The target was a J domain-containing protein from Malvaceae: MDGNSSEAERWLSIAEKLLASRDLHGTRTFALRARESAPILADQILAITDTLLTAQANPQDWYGILQLDPLTQSMEVVASQYRKLALLLDPRKNRLTFADQAFRIVSEAWNVLSTGSSAAEGDAILIYANAAERNPTASYSIAICEEKP

The starting design was a 75-residue minibinder: SLLERIIRTMRQKSPPVAAEVRILFHGMLARELARIKAAGASEERVAEARAEFQSQGRRMNEAYREYLEEQRRKQ

The predicted pose of the binder on its target:
């Protein structure tokens, strides 16, 4: 039995409890410690935690919410980062506390940035498709939430 | 049209990306309808927009179903 794996499970358990009580800095500390040994669950926790921390500090920091440099000029980079976070936060697979709230925050950032560029929202979907095709087999794509017209 | 451009792009992508494109397109239609309502459009204007977006959504779903059938034949 790998002692690092068992210790990471303990750190993730602590992180989940801290997240449920909304101790975001404590959550981040323990999720980072577990990341090397248990990267999938740790990254899911960090996606929630860092989204909430950023939005808490400035709810309209769209680039910061997506963990992007505010000087980012490539909409393909924006689309790639949105897809990465959306897949980590998808409430259908991420059952952690606040996953749905973080998912909505990240999705709003994408909607604002994709409509605030020189491209129409439909053009942003085309850009997204090209960026996503660079890593199409991630399987994470099936987790994007549906919306009705 | 925008619908035709998005369908054309979707059909050129791998199945996971095509599924994402379909979902994002329906999300776009829902947000556009919400914007029309928020702008204070008349009930008649809202009903007209809803019918148009439902028609586009059906066309996207049909195109996606045809895409999946084509993908199955390639497998």

The site centred on the target helix that carries Ile125, Leu126, Tyr128 and Ala129, a largely nonpolar surface bordered by the charges of Arg83, Glu121, Asp123 and Glu133. The binder covered it with helix 1, helix 2 and the loop between them. All structures and changes in binding described here came from computation, not experiment. Each design was made from the best one so far, called the template, and compared with it.

V17I+V21A+L29I was expected to reduce affinity greatly. In helix 2 of the template, Val17 rested on the target's Ala129, Ala132, Glu133 and Pro136, and Val21 also touched Ala129, while Leu29 had no steady partner. The new design could not be placed reliably on the target. Enlarging one valine and shrinking the other may have spoiled a close fit, but the effects could not be separated.

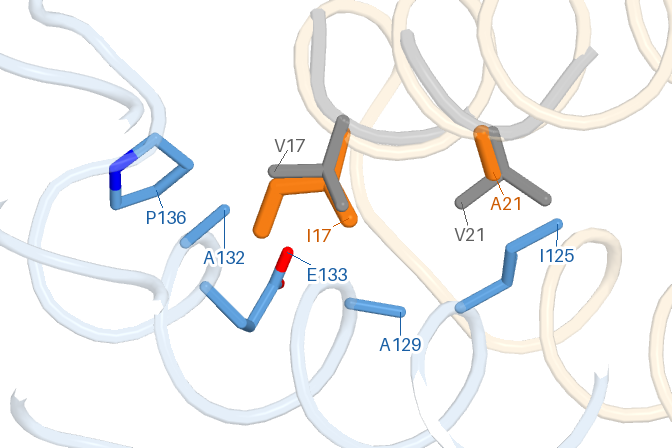
V17I+V21A is laid onto the template's pose near target Ala129, Ala132 and Glu133, with old side chains gray, new ones orange and target residues blue. These views use one predicted model apiece and draw its polar contacts as dashes; the discussion ignores those that don't recur across predictions.

L2P+P16A+R31Q was predicted to boost binding. The binder shifted, and its Pro2 met target Glu121 where leucine had met Gly122. Binder Ala16 only grazed target Ser139, whereas proline had leaned on Pro136. Gln31 kept the arginine's contact with target Asn111 but gave up its salt bridges to Glu121 and Glu147. Those bridges were evidently dispensable here, though the contacts did not explain the gain. This design became the template.

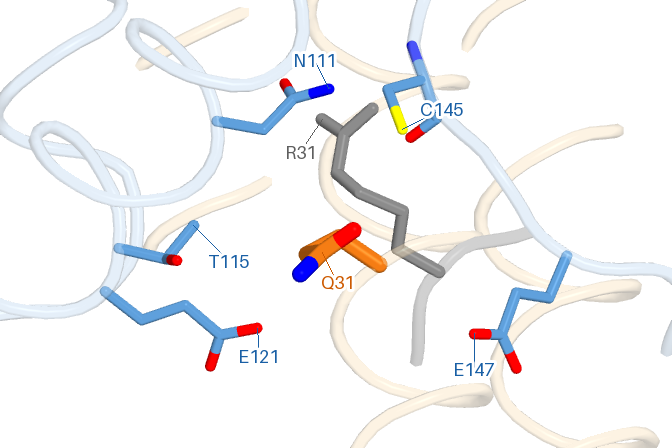
R31Q is shown beside target Asn111, Glu121 and Glu147.

E20Q made a far poorer predicted binder. Glu20, in binder helix 2, had formed a salt bridge with target Arg83 and a hydrogen bond with Tyr128, and also touched Ile142. With glutamine, no dependable binding mode emerged. Glutamine is nearly the same size as glutamate but neutral, which suggested that a negative charge facing Arg83 mattered.

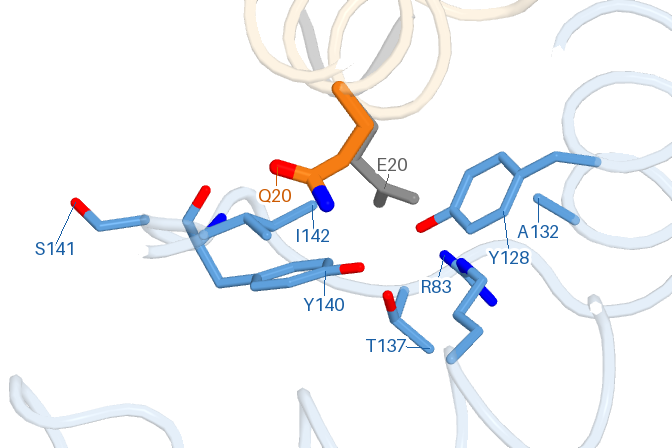
E20Q is overlaid on the template's pose near target Arg83, Tyr128 and Ile142.

E20D+I23A+F53R was expected to enhance affinity. The binder's shorter Asp20 preserved the links to target Arg83 and Tyr128, and added contact with Ser141 and a hydrogen bond to the Ile142 backbone. Binder Ala23 retained little of the isoleucine's contact with target Ile144, and position 53, in helix 3, had no steady partner before or after. The shorter acid may have let the target loop nestle closer, though this design alone could not assign credit. All three substitutions were carried forward.

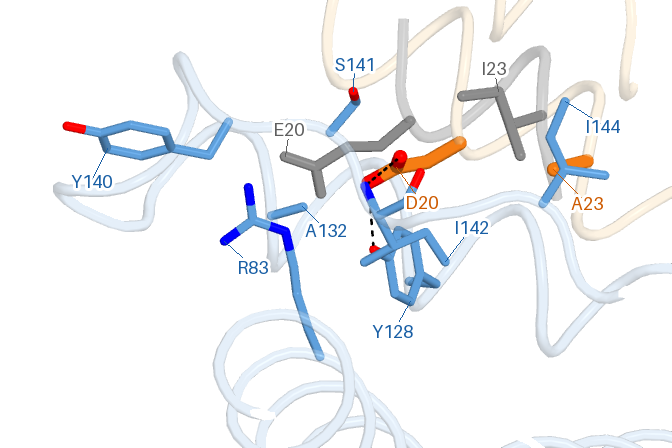
E20D+I23A appears with target Arg83, Tyr128, Ser141, Ile142 and Ile144.

With K13N+A16E+L24F, predicted binding diminished sharply. The template's Lys13 had hydrogen-bonded to target Asn130, its Ala16 had lain against Ser139, Tyr140 and Ser141, and its Leu24 had filled a hydrophobic pocket lined by Tyr82, Trp110, Ile125, Tyr128 and Ile142. The new complex was too uncertain to interpret. Shorter reach at 13, a charge at 16 or a bulky ring at 24 could each have been responsible.

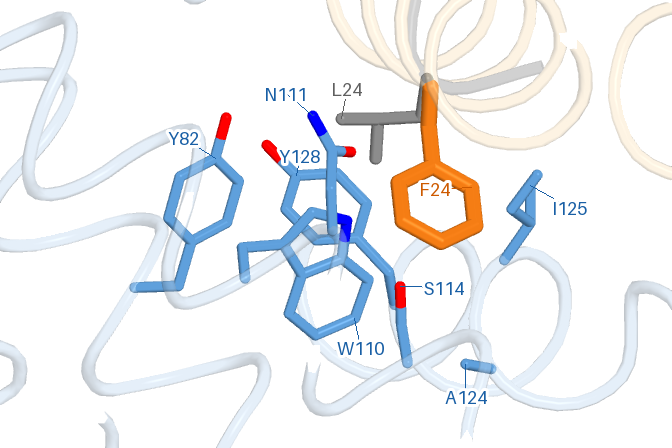
L24F is superimposed on the template's pose among target Tyr82, Trp110, Ile125 and Tyr128.

K13H was expected to be a much weaker binder. From the binder's loop, Lys13 had stretched across target Ala129 and Glu133 while bonding to Asn130, and the histidine design found no convincing placement. A short, rigid, mostly neutral ring probably could not replace a flexible chain that offered both nonpolar contact and a charged hydrogen-bond donor.

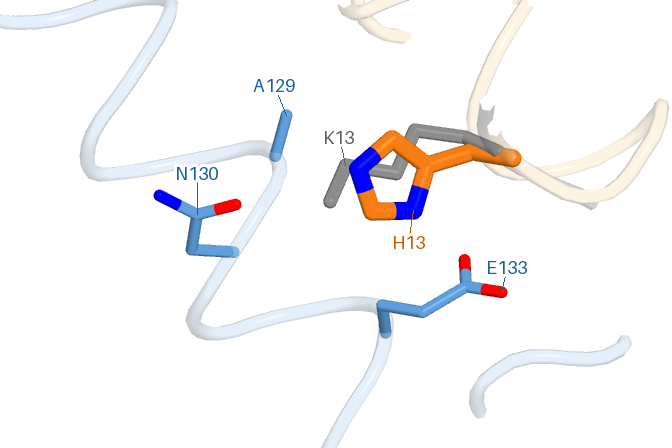
K13H is laid onto the template's pose beside target Ala129, Asn130 and Glu133.

R5N+R22P+Q31D was predicted to diminish binding severely. Binder Arg5 had paired with target Asp123 and bonded to the Glu121 backbone, Arg22 had merely brushed Ile144, and Gln31 had rested on Asn111, Val112 and Thr115. No reliable complex was obtained. Asparagine cannot form a salt bridge, proline tends to break a helix from within, and aspartate is a poor helix former, so there were several plausible causes.

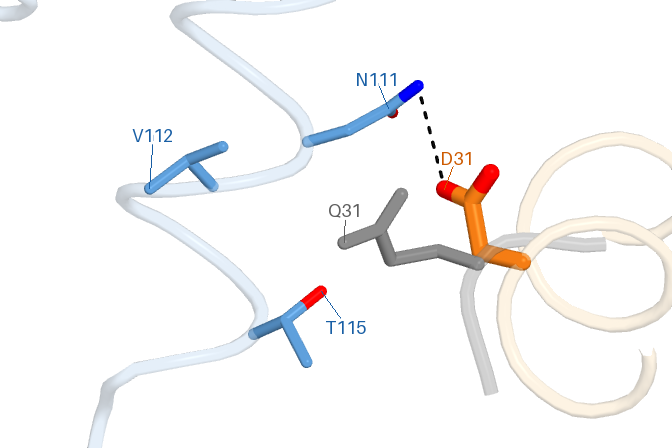
Q31D is shown with target Asn111, Val112 and Thr115.

V17P was expected to reduce affinity steeply. Binder Val17 had sat over target Ala129, Ala132 and Glu133, where the small alanines leave room for a compact branched side chain. With proline, the binder's position became uncertain. Its ring may have fitted this patch badly or distorted the start of helix 2.

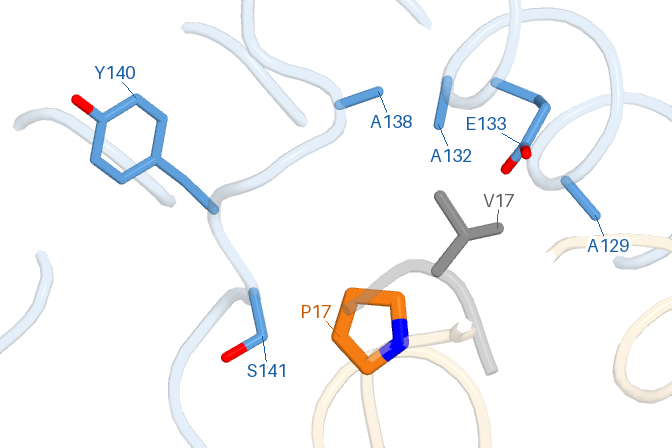
V17P is overlaid on the template's pose near target Ala129, Ala132 and Glu133.

V17A+D20N+M28Q gave a much poorer predicted binder, with no trustworthy model of the complex. Alanine trimmed the side chain covering target Ala129 and Ala132, and asparagine removed the charge facing Arg83. Glutamine put a polar amide where binder Met28 had touched target Thr115, Glu121 and Ile125. The loss of charge echoed E20Q, but any of the three could have contributed.

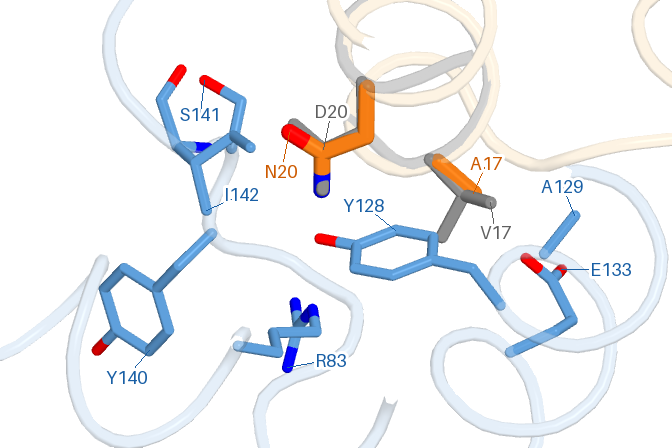
V17A+D20N is placed on the template's pose with target Arg83, Tyr128, Ala129 and Glu133.

For E32D, the prediction was far weaker binding. Glu32, in binder helix 2, had been close to target Glu121, another negative charge, and the aspartate design could not be positioned with confidence. Aspartate kept that repulsion, perhaps with less freedom to turn away and less support for the helix. The contacts did not account for so large a loss.

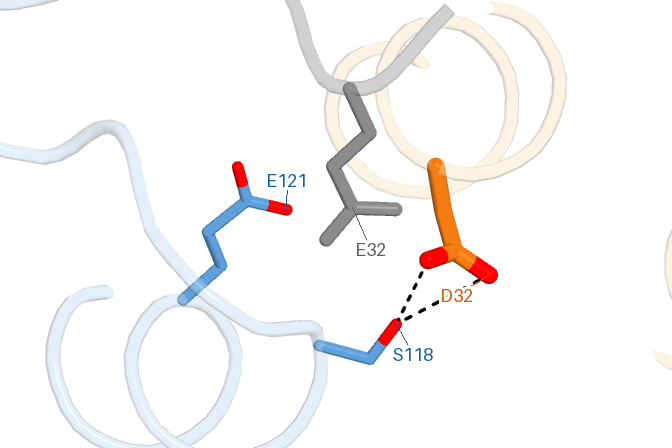
E32D appears beside target Ser118 and Glu121.

D20E was expected to reduce affinity. The binder's restored glutamate still engaged target Arg83 and Tyr128, but it touched Tyr140 in place of Ser141 and Ile142 and lost the hydrogen bond to the Ile142 backbone. Binder Ala16 also came away from target Ser139 and Ser141. This reversal isolated the benefit of aspartate: with charge held constant, the shorter side chain seemed to suit the target loop better.

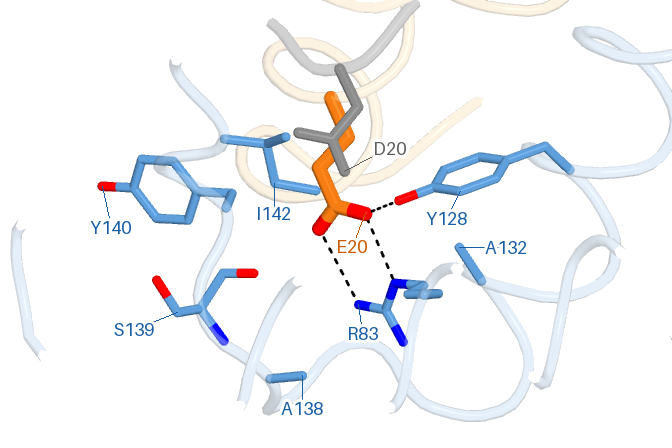
D20E is shown among target Arg83, Tyr128, Tyr140 and Ile142.

L24M was predicted to diminish binding greatly. Binder Leu24 had been enclosed by target Tyr82, Trp110, Ile125, Tyr128 and Ile142, and methionine yielded no well-defined complex. Since both residues are hydrophobic and similar in volume, the pocket probably depended on leucine's branched shape, which a longer, more flexible chain did not reproduce.

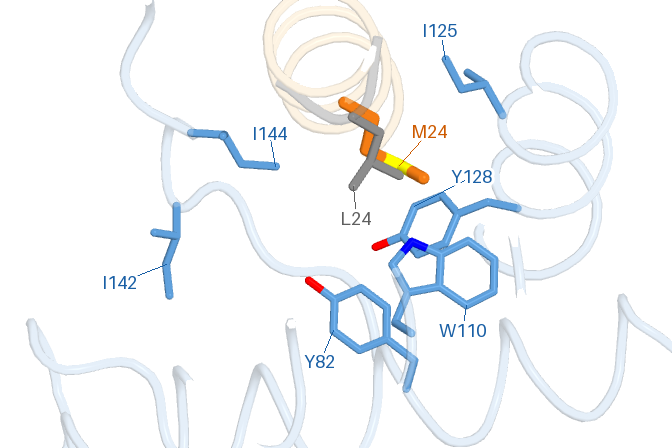
L24M is drawn with target Tyr82, Trp110, Ile125 and Tyr128.

I6V produced a better predicted binder. In binder helix 1, isoleucine had touched target Gly122 and Leu126, whereas valine touched only Leu126, and binder Arg5 lost its own contact with that leucine. Removing a little bulk may have eased crowding near Gly122, but no new interaction explained the improvement. Val6 joined the template.

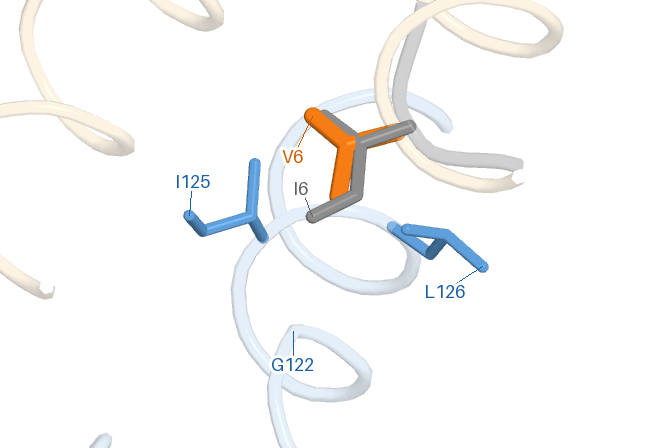
I6V is shown near target Gly122, Ile125 and Leu126.

E32K was expected to enhance affinity. Where the binder's glutamate had faced a like charge, Lys32 formed a salt bridge with target Glu121. Elsewhere, binder Asp20 gained hydrogen bonds to target Ser141 and the Ala143 backbone, and Ala23 settled against Ala143, while binder Ala30 left target Glu147. Turning repulsion into attraction was the likeliest cause, consistent with the poor showing of aspartate here. The lysine was kept.

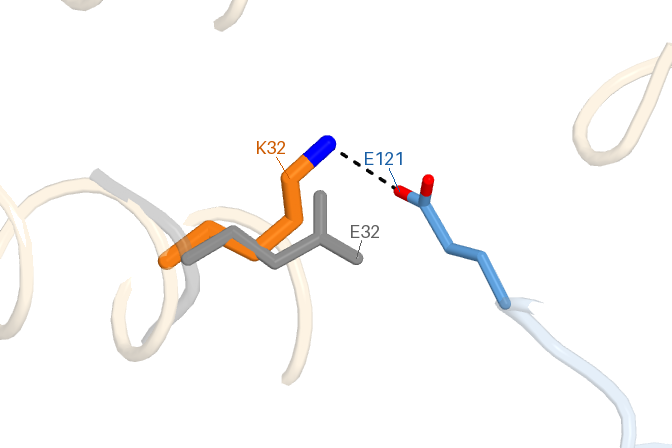
E32K is shown with target Glu121.

D20M+L24N+R65K was expected to be a far weaker binder, and its placement was unresolved. Methionine could supply neither Asp20's salt bridge to target Arg83 nor its hydrogen bonds to Tyr128 and the loop. Asparagine brought a polar group to the position facing target Tyr82 and Trp110. Arg65, in binder helix 3, had only skimmed target Glu147 and Lys148, so the other two substitutions were the likelier causes.

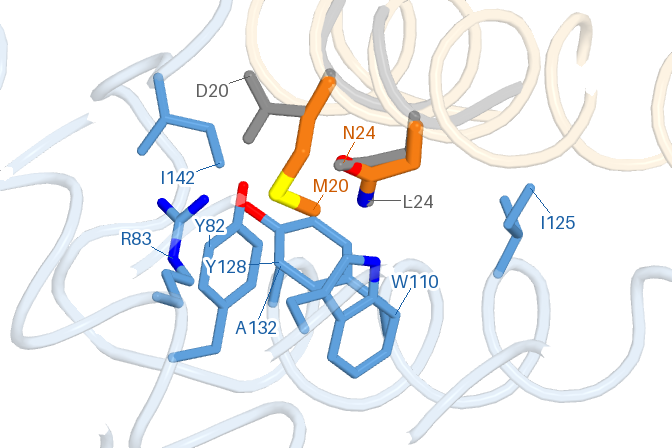
D20M+L24N is laid onto the template's pose among target Tyr82, Arg83, Trp110 and Tyr128.

A16G+D20Q+L68N was predicted to diminish binding sharply. Binder Gly16 lost the alanine's hold on target Ser139, Tyr140 and Ser141, including a backbone hydrogen bond. Gln20 hydrogen-bonded to target Arg83 and Tyr128, but the salt bridge and the bonds to the loop were gone. Binder position 68 lost only a faint touch on target Lys148. A looser grip on Arg83 and the loop probably explained the result, though no single substitution could be blamed.

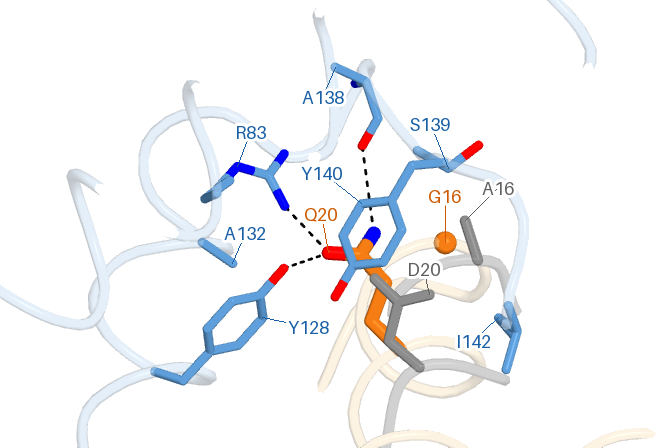
A16G+D20Q appears with target Arg83, Tyr128, Ser139 and Tyr140.

The best design overall carried L2P+I6V+P16A+E20D+I23A+R31Q+E32K+F53R and was expected to be a far stronger binder than the starting one. Its sequence was: SPLERVIRTMRQKSPAVAADVRALFHGMLAQKLARIKAAGASEERVAEARAERQSQGRRMNEAYREYLEEQRRKQ

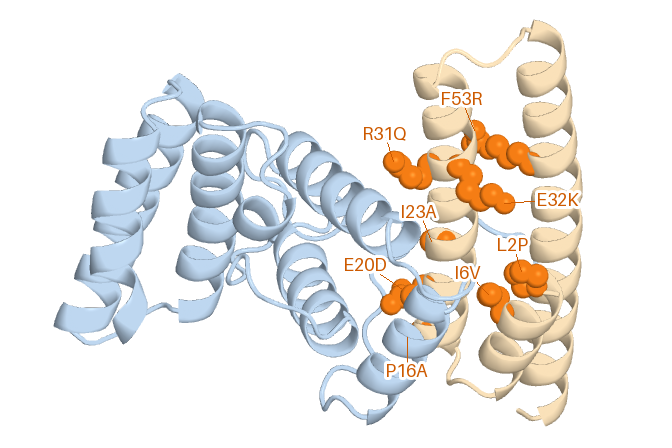
The whole final complex is shown with the target pale blue, the binder pale orange and the side chains that differ from the start as orange spheres.

The predictions favored an interface carried by binder helix 2. Position 20 called for an acid, preferably aspartate, to engage target Arg83, Tyr128 and the loop from Ser141 to Ala143. Leucine at 24 suited the aromatic pocket, valine at 17 suited the patch at target Ala129 and Ala132, and lysine at 32 complemented target Glu121. Outside that helix, the models preferred lysine at 13, bonding to target Asn130, and valine over isoleucine at 6, against Leu126. Binder Arg5, Ala16, Met28 and Gln31 made supporting contacts, though none was tested alone.

The changes to avoid, by these predictions, were a neutral residue at 20, an acid at 32, proline at 17, histidine at 13 and a differently shaped side chain at 24. Even substitutions that looked conservative, such as E20Q and L24M, carried a large cost in predicted affinity.